# Mutating a minibinder against a phosphohexomutase domain

A lone histidine supplies the only aromatic ring in this binding site. The rest is mostly a stretch of helix, where small alanines and greasy leucines sit among charged side chains. The target is an alpha-D-phosphohexomutase C-terminal domain-containing protein, and the binder is a helical miniprotein of 81 residues. All structures and binding effects here are computed, not measured in a lab.

Target sequence: MSLRTSAPQVKTTSGEINRTVNDPAAVLKSITAHYQPQTPRYDDCDGVSLEFANWRFNLRTSNTEPLLRLNVETRGDAKLLATKTDELLALIAARRAM

Starting binder: LSKAFLIEALRELLARLRRKGLPRFAELAEFALRRVERAENVEDAPIYRLAVFAIANSERIEAGDEETYREFERRKREAEQ

Modelled complex:
Amino acid sequence: MSLRTSAPQVKTTSGEINRTVNDPAAVLKSITAHYQPQTPRYDDCDGVSLEFANWRFNLRTSNTEPLLRLNVETRGDAKLLATKTDELLALIAARRAM
Amino acid sequence: LSKAFLIEALRELLARLRRKGLPRFAELAEFALRRVERAENVEDAPIYRLAVFAIANSERIEAGDEETYREFERRKREAEQ
């Protein structure tokens, strides 16, 4: 596939986004469960990272503040990045009071 | 996000915007709600991007943030196509 072999290594990222929630650990668990039916690759070395075919995210708790920290990444797809970032922020907003 | 979830969240947002007297944002939220209600499939479409944007940015929308208004309107124009 010619495009895959010549593609640059640059990734498009949301940067770090912070959101205050009542129970960060519970929200992290809930969001992880929401995505499991899509069978992403799972990694919990630094919070939770879920990797899909064309995008990934990392979601972490803070030890000192009632915060979730979100990072979303796509391979050069700015529209997908915006969509998935907003999707995750909507999921967090719905769970803020958990 | 399911169609039912989007409808519920958008209805709640619209009600809050009307109570706060933010008619420009309320018009955009109502457009999003009506489009989600009529859509057969909302996933991976301009309608989906509009709806999740509104829910994701509801705090800024309810604060009347002008930058957020312009982006909300841009998403509406995408969905009008």
């Amino acid at each position: 596939m010619s495009l895959r072999t010549s593609a640059p290594q640059v990734k498009t990222t949301s940067g770090e986004i912070n959101r205050t929630v009542n129970d960060p650990a519970a929200v992290l668990k809930s969001i992880t469960a929401h995505y499991q039916p899509q069978t992403p690759r799972y990694d919990d070395c630094d919070g939770v990272s879920l990797e899909f075919a064309n995008w990934r995210f990392n979601l972490r708790t803070s030890n000192t503040e009632p915060l979730l920290r979100l990072n979303v990444e796509t391979r050069g797809d700015a529209k997908l990045l915006a969509t998935k970032t907003d999707e995750l922020l909507a999921l967090i907003a719905a769970r803020r009071a958990m | 996000l399911s169609k039912a979830f989007l409808i519920e969240a958008l209805r709640e947002l619209l009600a809050r915007l009307r109570r706060k007297g933010l008619p420009r944002f309320a018009e955009l939220a109502e457009f999003a709600l009506r489009r989600v209600e009529r859509a057969e499939n909302v996933e991976d479409a301009p309608i989906y991007r509009l709806a999740v944007f509104a829910i994701a940015n509801s705090e800024r929308i309810e604060a009347g943030d002008e930058e957020t208004y312009r982006e909300f309107e841009r998403r509406k124009r995408e969905a009008e196509q």

In the starting model, the binder's third helix lays Tyr48, Arg49, Val52, Ile55 and Ala56 along the target from Lys79 to Ala90. The binder's Leu1 and Phe5 meet target Leu91 and Ala94, and its Arg75 forms a salt bridge with target Asp86. Each design below is made from the best one so far, called the baseline, and compared with it.

1. Is F72L at least as good as the starting baseline? Yes, it is predicted to surpass it. Neither phenylalanine nor leucine at this spot in the binder's fourth helix keeps hold of the target, so the effect is probably indirect. Binder Phe5 gains contact with target Ala90 and Leu91, and binder Ala56 with Ala90. Meanwhile, binder Tyr48 and Arg49 let go of target Thr83, and Arg49 no longer sits near the like charge of target Lys79. F72L is carried forward.

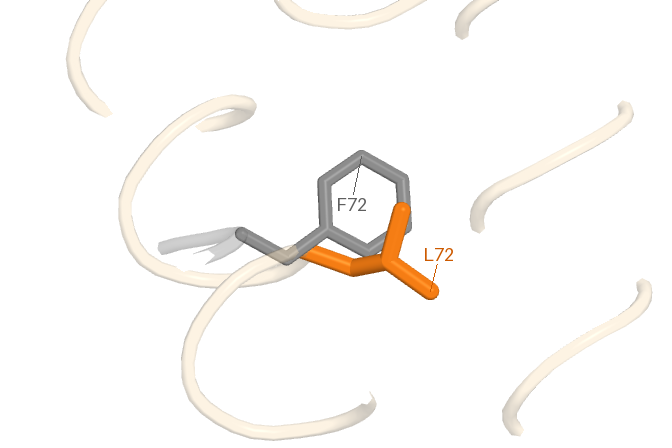
F72L, with the old side chain in gray and the new one in orange; target residues, blue in these close-ups, are too distant to be drawn here. Each close-up shows one of several predicted models, with close polar atoms joined by dashes; a bond that most other predictions lack is treated as absent in the text.

2. Does V52Y make a stronger binder, a weaker one, or no difference? A far weaker one, by prediction. Binder Val52, in the third helix, rests against target Asp86 and Glu87. With tyrosine there, the binder cannot be placed reliably on the target. The likely reason is that a large ring does not fit a space suited to valine.

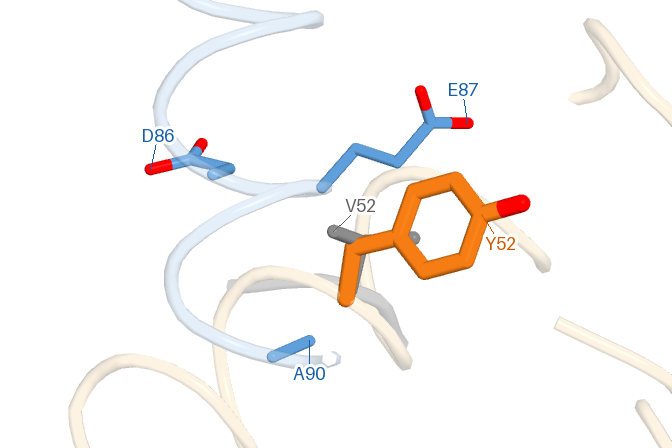
V52Y, with target Asp86, Glu87 and Ala90.

3. Does D44A favor or disfavor binding? It is predicted to favor it. Position 44 lies in a binder loop, and neither aspartate nor alanine makes lasting contact with the target. Removing a negative charge might ease the approach to the site's acidic residues, but the contacts do not explain the gain. D44A joins the baseline.

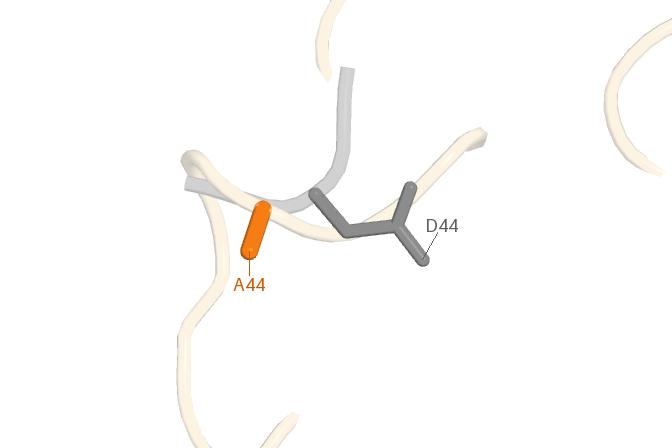
D44A, with no target residue near enough to draw.

4. Does Y48H sacrifice binding strength? Yes, predicted strength drops. From the third helix, binder Tyr48 lies against target Glu87 and hydrogen-bonds to it. Histidine makes no persistent contact, and binder Val52 loses touch with Glu87 too. The shorter side chain probably cannot span the distance that tyrosine's ring and hydroxyl cover.

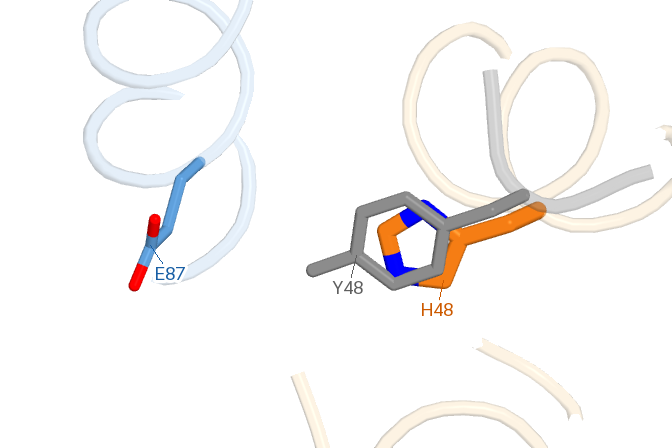
Y48H, with target Glu87.

5. Can A56L/N57W, a pair of mutations in the third helix, match the baseline? No, it is predicted to fall far short. Leu56 touches target Asp86, Leu89 and Ala90, as alanine does, while Trp57 grazes target Arg19 where asparagine has no regular partner. Elsewhere, binder Phe5 loses target Ala90, binder Val52 loses target Glu87, and binder Glu43 comes near that same negatively charged Glu87. Leucine may wedge the helices apart, though this design cannot separate the two mutations.

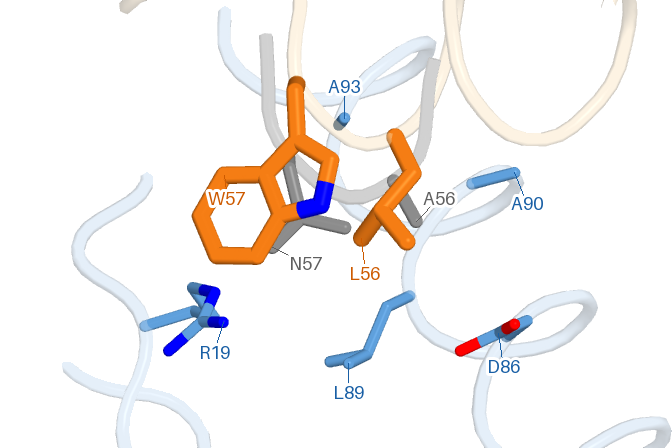
A56L/N57W, with target Arg19, Asp86, Leu89, Ala90 and Ala93.

6. Where does L1Y belong: stronger, weaker or unchanged? Its predicted binding is much weaker. Leu1, in the loop that begins the binder, nestles against target Glu87 and Leu91. The tyrosine variant yields no trustworthy arrangement of the complex. Leucine against leucine is a natural hydrophobic match, which a longer, rigid ring with a polar tip may spoil.

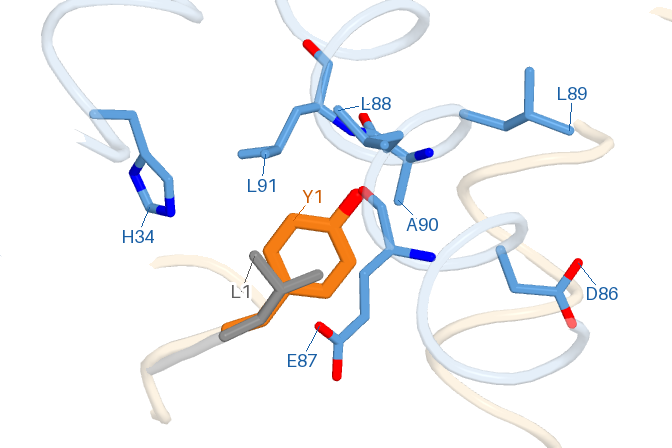
L1Y laid onto the baseline's pose, with target residues including His34, Glu87 and Leu91.

7. Does A56R help or hinder binding? In the model it hinders it severely. Arginine keeps alanine's contacts with target Asp86, Leu89 and Ala90 and even adds a salt bridge to Asp86. However, it brings positive charge close to target Arg19, and binder Phe5 and Val52 again lose target Ala90 and Glu87, respectively. The salt bridge apparently cannot pay for the bulk and repulsion.

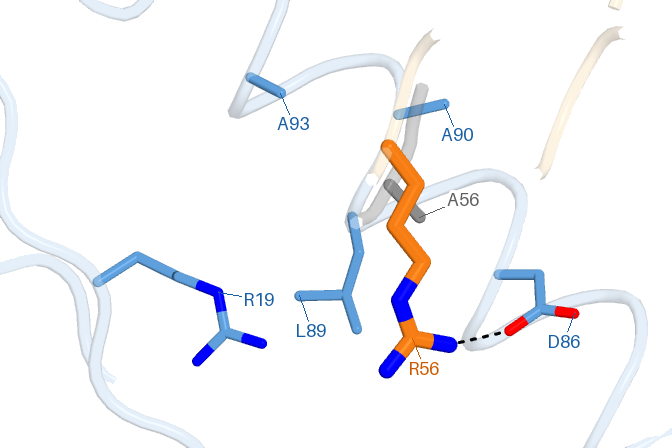
A56R, with target Arg19, Asp86, Leu89, Ala90 and Ala93.

8. Does A56Q cost binding strength? Yes, the predicted cost is large. Where alanine tucks against target Asp86, Leu89 and Ala90, glutamine leaves the binder without a dependable placement. Glutamine is neutral, which suggests that size matters here even without any charge repulsion.

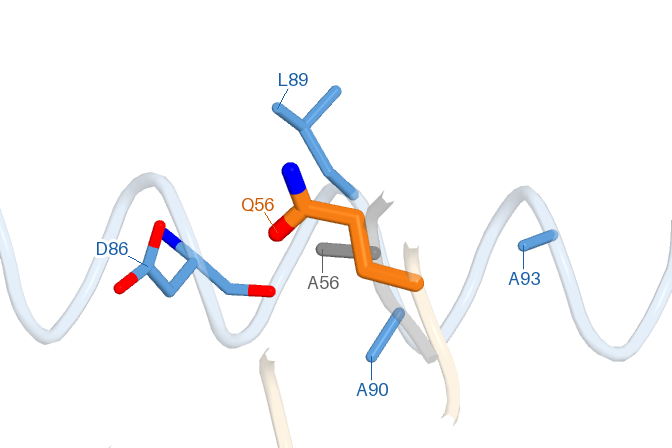
A56Q, with target Asp86, Leu89, Ala90 and Ala93.

9. Does P23S/F53W clear the bar set by the baseline? Yes, it is predicted to bind better. Position 23, in the binder's second helix, has no sustained target contact as proline or serine. In the third helix, Trp53 only brushes target Asp86, just as phenylalanine does. These contacts neither explain the gain nor say which mutation supplies it. Both are carried forward.

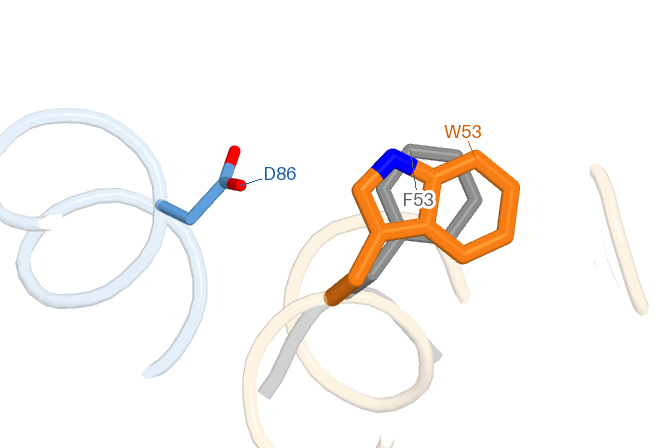
F53W, with target Asp86.

10. Is Y48S/A56Y a stronger binder, a weaker one, or the same? Far weaker, according to the model, which finds no convincing way to seat it. Serine is probably too short to keep Tyr48's hydrogen bond to target Glu87, and tyrosine at 56 likely crowds target Asp86, Leu89 and Ala90. Either change to the third helix could account for the loss.

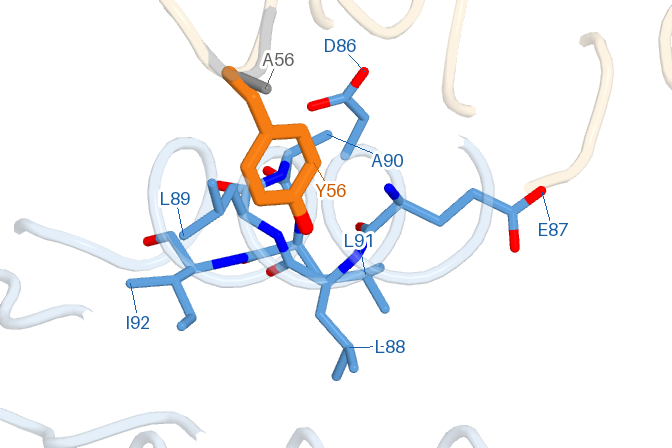
A56Y laid onto the baseline's pose, with target residues including Asp86, Leu89 and Ala90.

11. Does the reversal W53F work for or against binding? Against it, by prediction. Binder Ser23 stays in place, so this design isolates position 53 and shows that tryptophan contributes in its own right. Both rings merely skim target Asp86. The larger one may support the binder's own packing, but the target contacts offer no explanation.

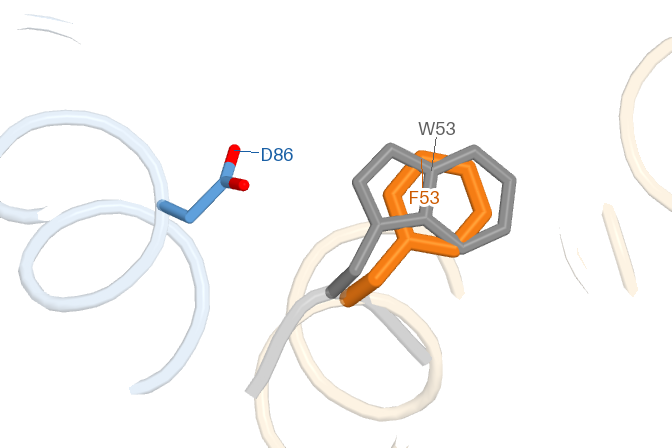
W53F, with target Asp86.

12. Does A56E give up binding strength? Yes, a great deal of it in the prediction. Alanine's close fit against target Asp86, Leu89 and Ala90 gives way to a complex too uncertain to interpret. Glutamate would put a negative charge beside Asp86, but neutral and positive replacements also fare badly, so bulk is the likelier common cause.

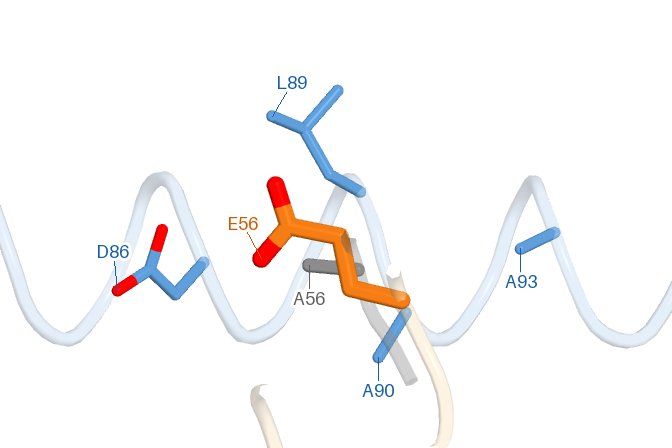
A56E, with target Asp86, Leu89, Ala90 and Ala93.

13. Does T68I measure up to the baseline? Yes, its predicted binding is about equal. This position in the binder's fourth helix has no stable contact with the target as either polar threonine or hydrophobic isoleucine, which fits the lack of effect. The baseline keeps Thr68.

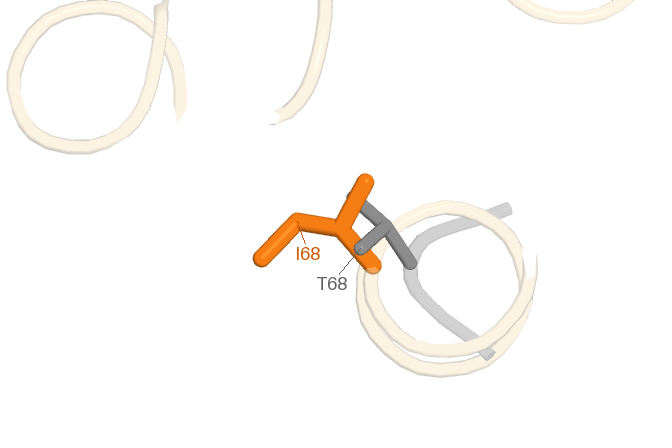
T68I, with no target residue near enough to draw.

14. How should V52I be sorted: stronger, weaker or no change? It is computed to be much weaker. Valine touches both target Asp86 and Glu87, whereas isoleucine keeps only Asp86. Binder Tyr48 also loses its hydrogen bond to Glu87, and binder Phe5 its contact with target Ala90. Together with V52Y, this suggests a space so tight that one extra carbon disturbs the surrounding interface.

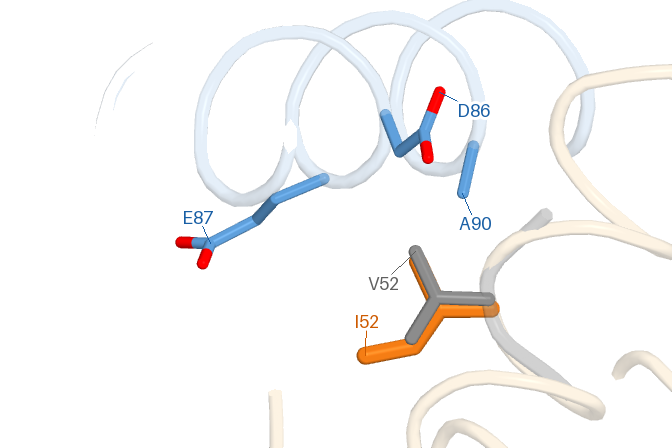
V52I, with target Asp86, Glu87 and Ala90.

15. Is R49Y favorable or unfavorable for binding? Neither, as the prediction stays about the same. In the current baseline, Arg49 of the third helix leans on target Thr83 and hydrogen-bonds to it. Tyrosine keeps the contact without the bond, so that bond seems dispensable, or the ring makes up for it. Arg49 stays.

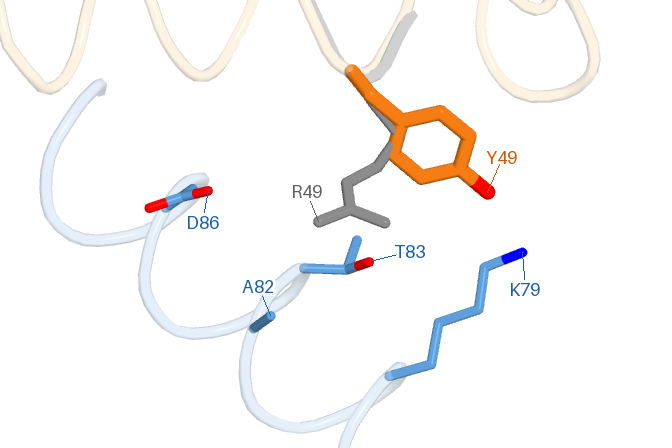
R49Y, with target Lys79, Ala82, Thr83 and Asp86.

16. Is binding strength lost with A9P? Yes, the model expects weaker binding. Ala9, in the binder's first helix, does not consistently reach the target, and proline makes only glancing contact with target Ala94. Proline lacks the backbone hydrogen that helps hold a helix together, so it may distort the segment that presents binder Phe5.

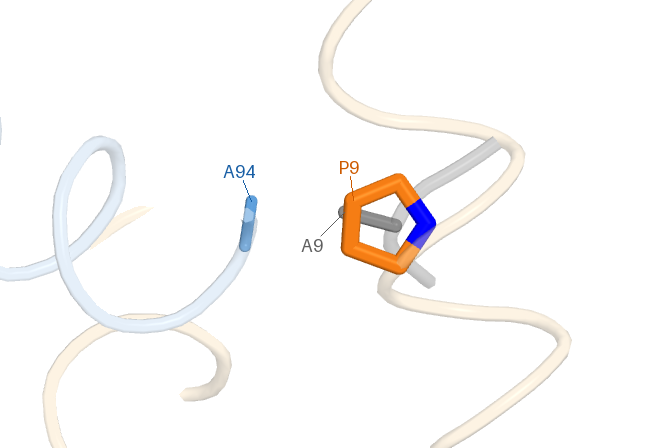
A9P, with target Ala94.

The best design overall is the ninth, which carries P23S/D44A/F53W/F72L. It is predicted to bind far better than the starting binder, and its interface is modeled with confidence.

Final binder: LSKAFLIEALRELLARLRRKGLSRFAELAEFALRRVERAENVEAAPIYRLAVWAIANSERIEAGDEETYRELERRKREAEQ

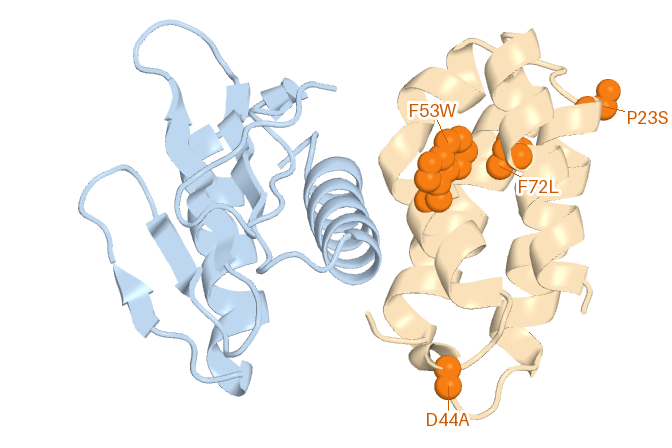
The final complex, with the target in pale blue, the binder in pale orange and the side chains that differ from the start as orange spheres.

So what does this target want from a binder? The predictions favor a helix lying close against the target's own, with small side chains where the two meet. Binder Ala56 fits against target Asp86, Leu89 and Ala90, and binder Val52 against Asp86 and Glu87. Beside them, binder position 48 favors tyrosine, which can reach Glu87 and donate a hydrogen bond.

Hydrophobic side chains extend that patch: binder Ile55 covers target Ala90, binder Phe5 spans target Ala90, Leu91 and Ala94, and binder Leu1 meets target Glu87 and Leu91. At the edges, binder Glu59 forms a salt bridge with target Arg96, though no mutation tests its worth, and binder position 49 accepts arginine or tyrosine against target Thr83. The predictions also favor Leu72, Ala44 and Trp53 in the binder, so positions with little or no target contact deserve attention. Ser23 is never tested on its own against a baseline with proline.

The main thing the predictions warn against is added bulk at binder positions 52 and 56, even when it offers a salt bridge or looks as mild as valine to isoleucine. They also disfavor tyrosine at position 1, a shorter side chain at 48, and proline within the first helix.